Engineer: The target is a KTSC domain-containing protein from Gammaproteobacteria, possibly just one domain of it, and the design is an 85-residue minibinder.

Target sequence: MTKYRNLNGNSSVAGYEITPYHIDIVFNDNSLYRYDYGVTGQSHVETMKSLALRGWGLCSYIQRFVKKKYAAKSKYLSI

Starting binder: QNTYKLTRKEMLYFSEEFEEIAEEYMEKGDDHKAAAAGAFSVILGELAEQAEVETINTSDYNLPEDLVEKFKEIVEEFRKEKENQ

The predicted pose of the binder on its target:
Amino acid sequence: MTKYRNLNGNSSVAGYEITPYHIDIVFNDNSLYRYDYGVTGQSHVETMKSLALRGWGLCSYIQRFVKKKYAAKSKYLSI
Amino acid sequence: QNTYKLTRKEMLYFSEEFEEIAEEYMEKGDDHKAAAAGAFSVILGELAEQAEVETINTSDYNLPEDLVEKFKEIVEEFRKEKENQ
């Protein structure tokens, strides 16, 4: 899991993992969401990858434009 | 023109305009342009949280050419209205 840089300093996103066809996002509450081409859509997923790598706007983009269009939700446990 | 020096007020205003543009493209089914406009909207909003003034270059934001033209129009219209105040 890659640490989200959070250049704005107030994002709820803690980390992400990028694969060819999805992005996984871990939030500060340890929730894990998978966003994929099938459920979320390719344009959203590719945009979220770009925002994740940039370190700006990822959480806001999800809340405003992606909302509940995730393929899976679970709990992320790290030591 | 691809480079803009934007105030916090302008960044917030243009962020809201691009949110509306993104919603319009979502309704039309143009997912690529909707996502591009949405990303630009959220970036502008977060930049406004961090600074009173930012310099941006629209070529850095992967905007389709018609959205680059739309942004130019919105900036010109907003600044023209400000001249009348």

Where do they meet?

Analyst: The binder's second helix lies across target L51, W56, G57, S60 and Y61, reaching N8. Its first helix rests on target F65, and a loop meets target R54. All structures and binding effects here are model predictions, and experiments might disagree.

Engineer: The first step mutates the binder from L to M at position 47 and I to V at position 74. What happens?

Analyst: It comes out ahead in the prediction and becomes the reference, the design that further mutations build on. Binder M47 only grazes target W56, where leucine packed, and position 74 has no lasting contact, so the contacts don't explain the gain.

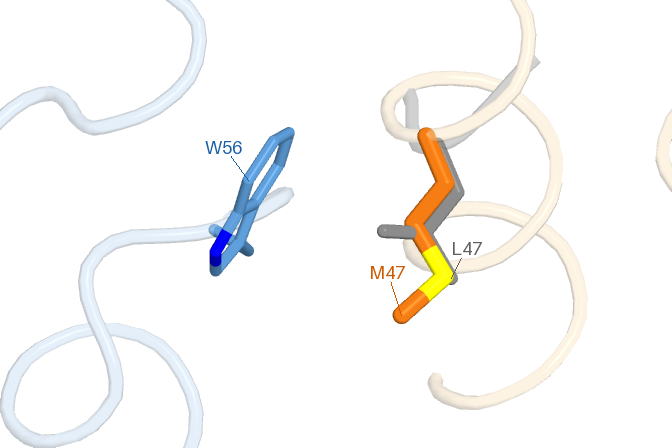
L to M at position 47 beside target W56, with the old side chain gray, the new one orange and the target blue. In every panel, a dashed line is a polar contact in that particular model; a bond that most other predictions lack is treated as absent in the text.

Engineer: What about V to A at position 42, E to D at position 46, Q to A at position 50 and E to L at position 83?

Analyst: This is predicted to bind better, and all four carry forward. Binder A42 still sits against target G57, S60 and Y61, and D46 keeps the hydrogen bonds to G57's backbone and S60. A50 gives up target N8, and L83 is off the interface. Binder S41 gains a hydrogen bond to target R64, and I43 reaches target W56. Shorter side chains may let the helix settle closer, though no mutation is isolated.

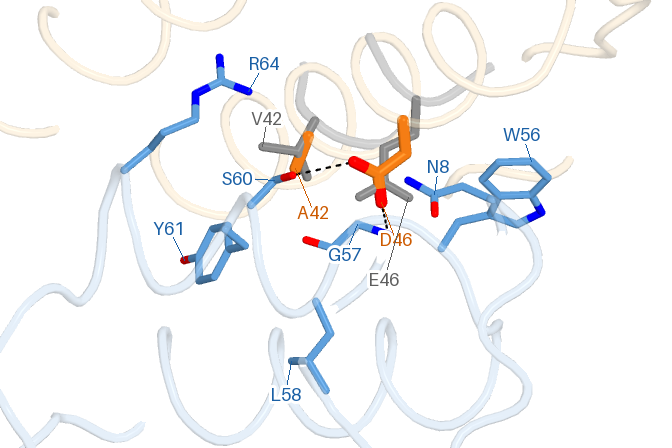
E to D at position 46 and V to A at position 42, among target N8, W56, G57, S60 and Y61.

Engineer: And A to G at position 22, G to T at position 38, E to S at position 49 and D to S at position 60?

Analyst: That falls far behind in the prediction, with no reliable placement on the target. Binder A22 had packed against target F65, and G38 lay near target Y61 and F65. Glycine may weaken the first helix, or threonine may crowd those rings.

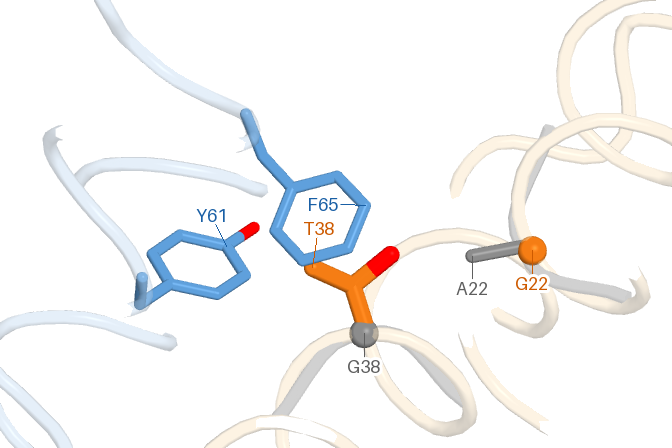
G to T at position 38 and A to G at position 22, overlaid on the reference pose by target Y61 and F65.

Engineer: E to R at position 19, with A to V at position 22?

Analyst: Predicted binding is far worse, and the docking is uncertain. Binder E19 had a salt bridge to target R64, which arginine would probably repel. Valine may also fit poorly against target F65.

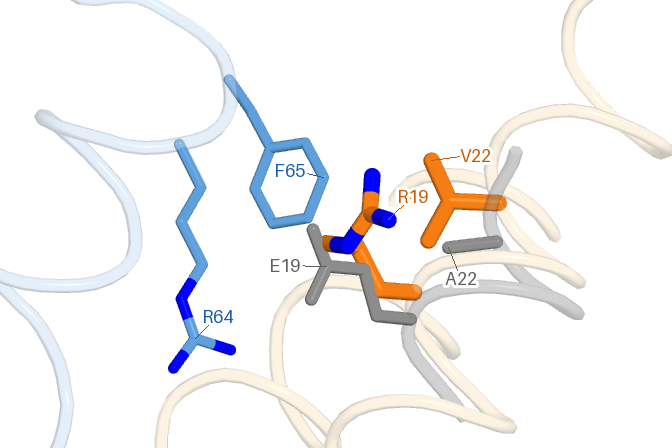
E to R at position 19 and A to V at position 22, near target R64 and F65.

Engineer: How do H to K at position 32 and S to L at position 59 fare?

Analyst: They come out ahead in the prediction, giving a new reference. Binder position 32 brushes target S43 either way, and 59 makes no persistent contact, so the cause is unclear.

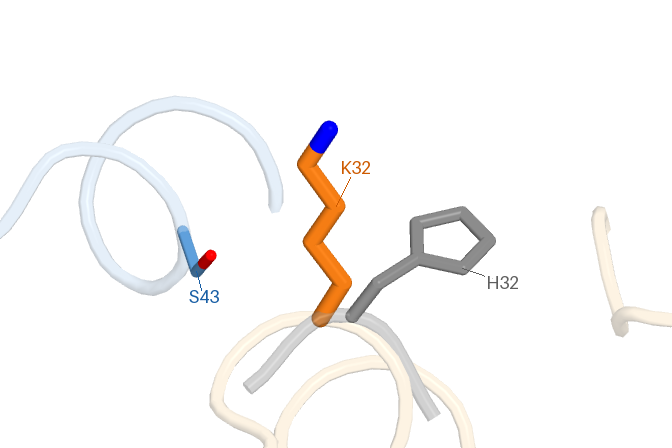
H to K at position 32, beside target S43.

Engineer: E to K at position 49 and Y to I at position 61?

Analyst: The pair is predicted to bind worse. Binder K49 loses the hydrogen bond to target N8, while I61 still meets target R54. Binder D46 also trades its bond to target S60 for one to N8. Isoleucine may cover the arginine less well than a flat ring does.

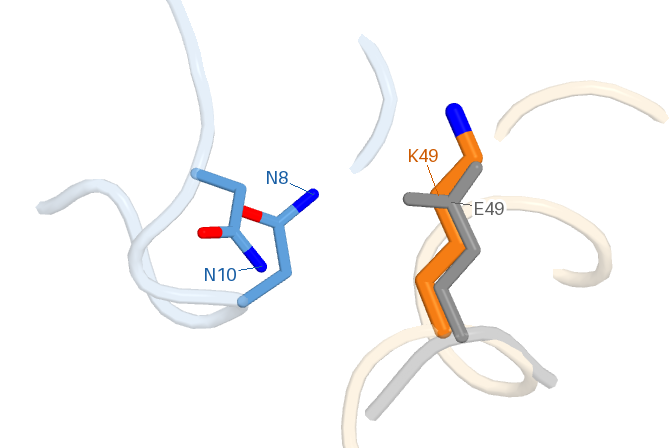
E to K at position 49, near target N8 and N10.

Engineer: D to E at position 46 and E to D at position 49?

Analyst: The prediction is about level, so the reference stays. Binder D49 no longer reaches target N8, but the longer E46 hydrogen-bonds to it, which may compensate.

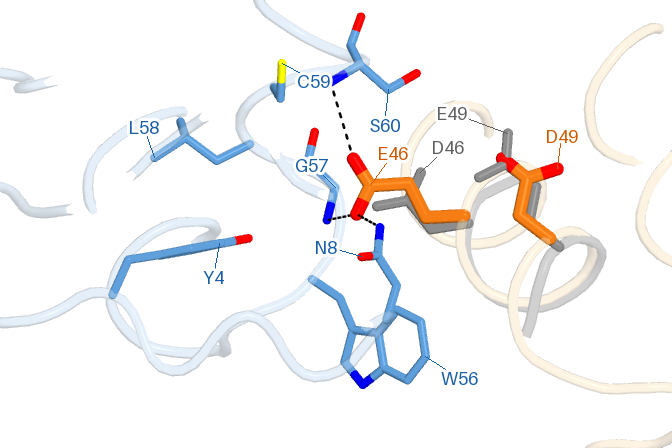
D to E at position 46 and E to D at position 49, with target N8, W56, G57 and S60.

Engineer: What follows from A to L at position 42 and A to H at position 50?

Analyst: The variant lands far behind in the prediction and cannot be placed with confidence. Binder A42 had fitted against target G57, S60 and Y61, and A50 against target W56. Larger groups plausibly push the helix away.

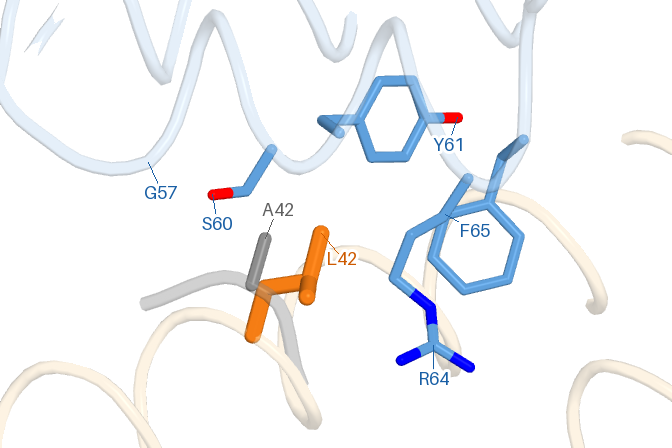
A to L at position 42, facing target G57, S60 and Y61.

Engineer: Take E to I at position 23, A to V at position 39, I to D at position 43 and D to H at position 46.

Analyst: It is predicted to bind far worse, with no dependable binding geometry. Binder I43 had covered target L51, R54 and W56, where burying a charge could be costly. Histidine may also disrupt the bonds from binder D46 to target G57 and S60.

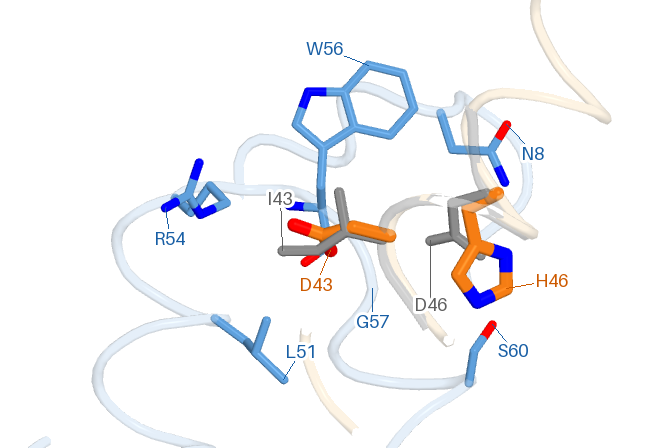
D to H at position 46 and I to D at position 43, overlaid on the reference pose by target L51, R54, W56 and G57.

Engineer: K to E at position 32 and G to D at position 38?

Analyst: These come out far behind in the prediction, leaving the arrangement unresolved. Both original residues made only glancing contact, but aspartate at 38 may force bulk and charge against target Y61 and F65.

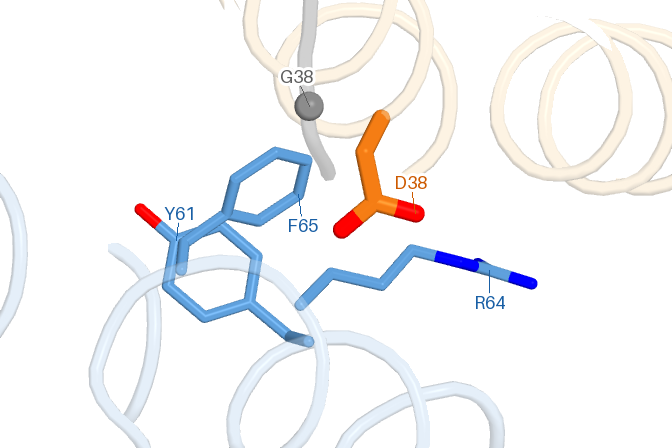
G to D at position 38, near target Y61, R64 and F65.

Engineer: How about D to N at position 31 and K to R at position 32?

Analyst: Binding is predicted to be worse. Both positions skim target S43 before and after, so the contacts offer no explanation.

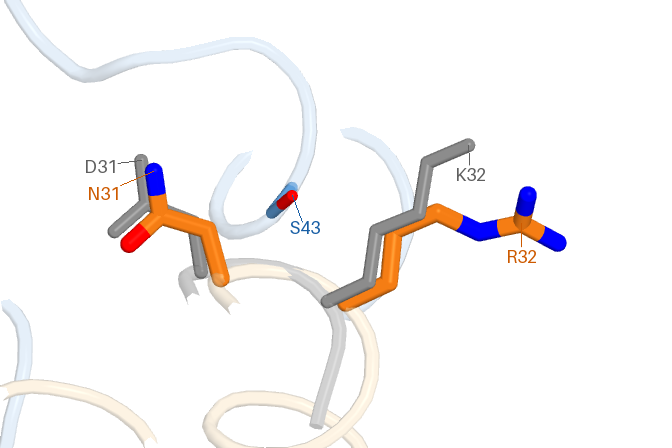
D to N at position 31 and K to R at position 32, beside target S43.

Engineer: D to E at position 31, with A to L at position 42?

Analyst: The prediction puts it far behind, without a trustworthy pose. Binder D31 hardly touched the target. Both variants carrying L42 fare alike, which suggests too little room beside target G57, S60 and Y61.

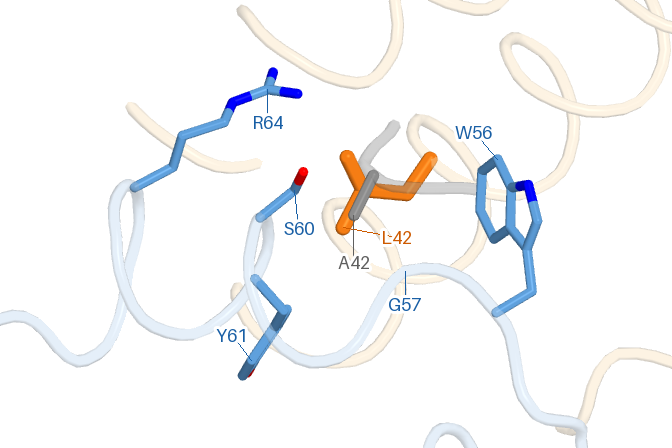
A to L at position 42, among target W56, G57, S60, Y61 and R64.

Engineer: And K to H at position 32, A to V at position 42, D to E at position 46 and A to Q at position 50?

Analyst: This return to starting residues is predicted to bind worse. The mutated positions keep their partners, but binder S41 loses target R64 and I43 loses target W56. Those contacts arrived with the shorter side chains, supporting the idea of a closer fit.

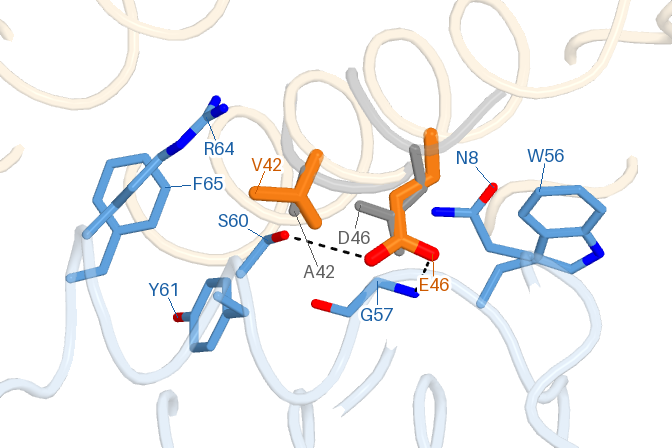
D to E at position 46 and A to V at position 42, with target N8, W56, G57, S60 and Y61.

Engineer: K to H at position 32 and A to K at position 50?

Analyst: That comes out far behind in the prediction. Binder K50 keeps target W56 and adds packing and a backbone hydrogen bond at target N8, so the contacts don't account for the drop. Earlier references carried H32, which makes K50 the likelier cause of so large a loss.

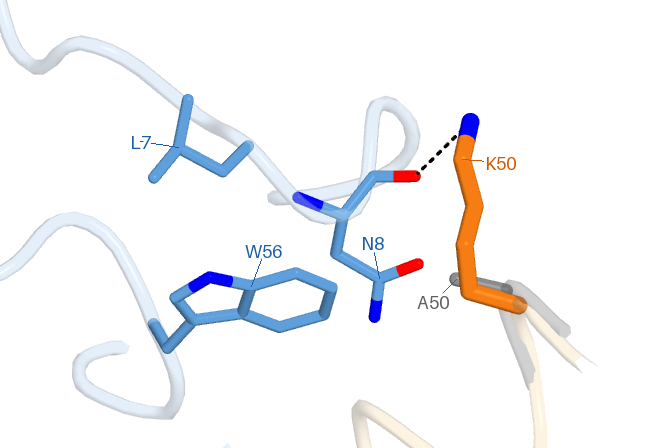
A to K at position 50, near target L7, N8 and W56.

Engineer: What of E to Y at position 19 and D to R at position 31?

Analyst: They are predicted to bind worse. Binder Y19 lies against target R64 and F65 but cannot form the salt bridge, while R31 stays peripheral. Binder E16 pairs with R64 instead, perhaps an incomplete substitute.

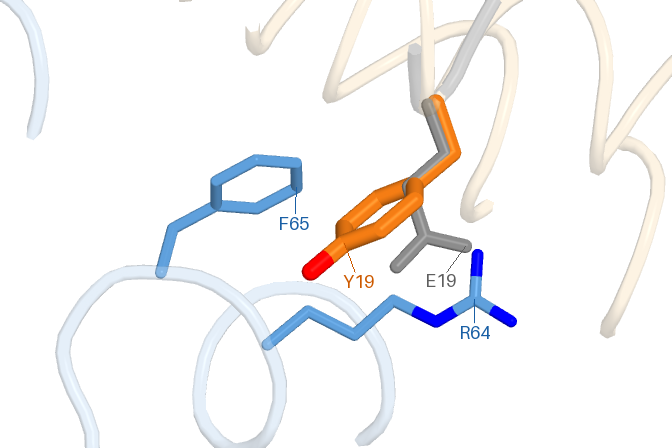
E to Y at position 19, beside target R64 and F65.

Engineer: E to D at position 19 and M to T at position 47?

Analyst: This step falls behind in the prediction. Binder D19 keeps the charge but seems too short to bridge to target R64. T47 hydrogen-bonds to target W56, where the reference's methionine packs, and binder D46 and E49 lose their contacts with target N8. New hydrogen bonds to R64 apparently don't make up for this.

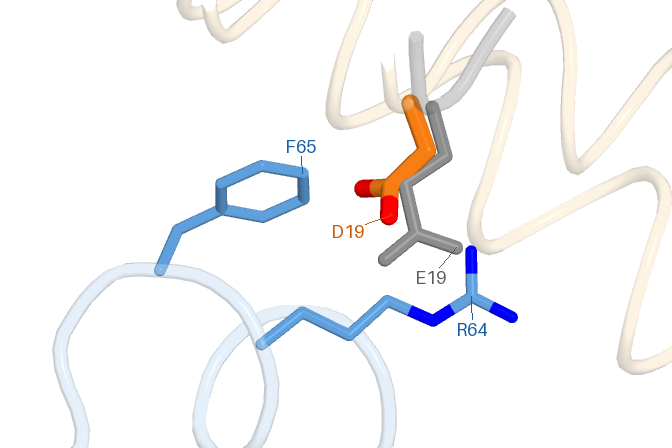
E to D at position 19, beside target R64 and F65.

Engineer: E to F at position 23 and E to V at position 54?

Analyst: The design is predicted to bind better and becomes the reference. Binder F23 packs against target F65, where glutamate had no stable contact, and V54 stays off the interface. Binder D46 loses its bond to target S60 but packs against G57. The added aromatic contact is the likely benefit, though it isn't isolated.

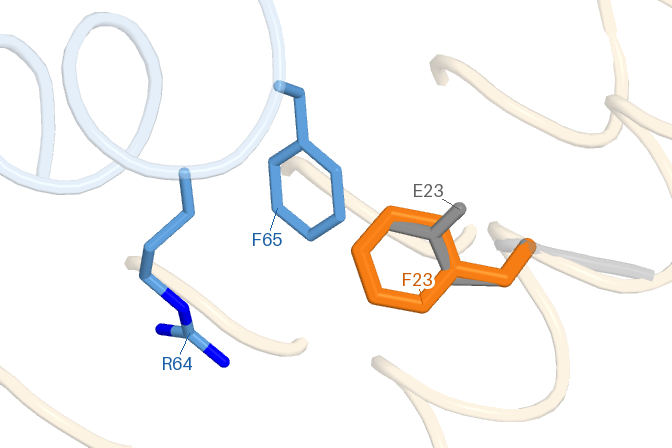
E to F at position 23, near target R64 and F65.

Engineer: What about A to K at position 22, A to F at position 35, D to E at position 46 and D to A at position 60?

Analyst: It ends up far behind in the prediction, with its placement in doubt. Binder A22 and A35 had sat against target F65 and S43, respectively, and bulky replacements may not fit. E46 was tolerated earlier, so it is less suspect.

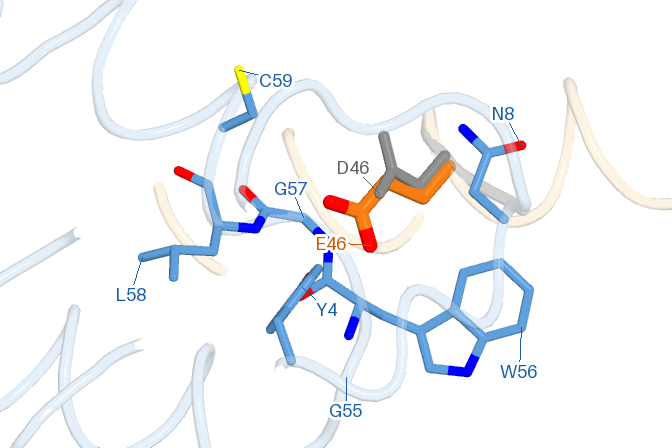
D to E at position 46, overlaid on the reference pose by target N8, W56 and G57.

Engineer: And F to Y at position 23, M to F at position 26, A to W at position 39 and Y to D at position 61?

Analyst: Predicted binding is far worse, despite new contacts. Y23 bonds to target R64's backbone, F26 reaches target H44, W39 adds target T47 and S50, and D61 forms a salt bridge with target R54. However, binder D60 loses its backbone hydrogen bond to R54. Tryptophan may wedge the surfaces apart, but the mutations can't be separated.

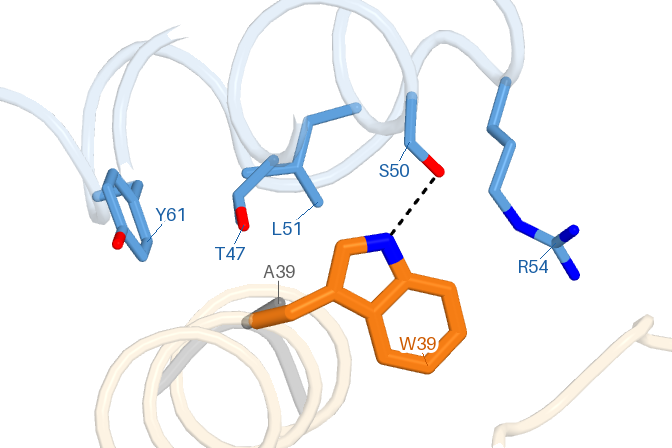
A to W at position 39, among target T47, S50, L51 and R54.

Engineer: Which design is best overall?

Analyst: The reference that gained F23 and V54, which is predicted to bind far better than the start. It also carries K32, A42, D46, M47, A50, L59, V74 and L83.

Final sequence: QNTYKLTRKEMLYFSEEFEEIAFEYMEKGDDKKAAAAGAFSAILGDMAEAAEVVTINTLDYNLPEDLVEKFKEVVEEFRKEKLNQ

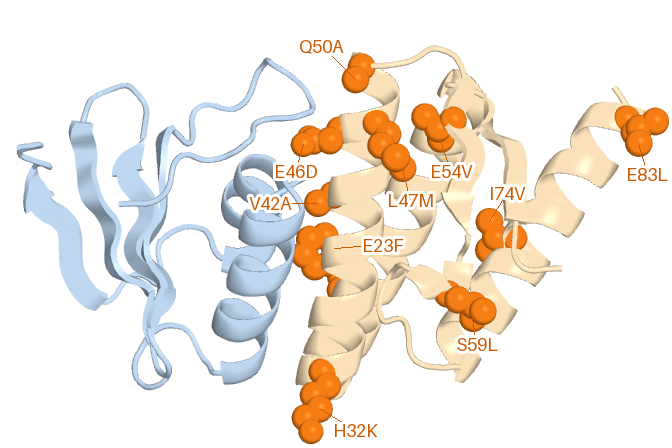
The final complex, with the target pale blue, the binder pale orange and side chains that differ from the start as orange spheres.

Engineer: What does this target want from a binder?

Analyst: The predictions favor a close-fitting helix with small residues at binder positions 35, 38, 39, 42 and 50, and hydrophobic I43 and M47 over the target's L51 and W56 patch. Around target F65, they favor a small A22 alongside nonpolar F23 and M26.

Polar contacts frame that core. Binder E19 has the charge and reach for target R64, which S41 also engages. An acidic residue at 46 bonds to target G57's backbone, E49 meets target N8, and binder D60's backbone and Y61's ring hold target R54.

Because the mutations came in groups, individual preferences remain inferences. The predictions argue against bulk at the small positions, charge at 43, lysine at 50 and replacing glutamate at 19, even when the change brings extra contacts.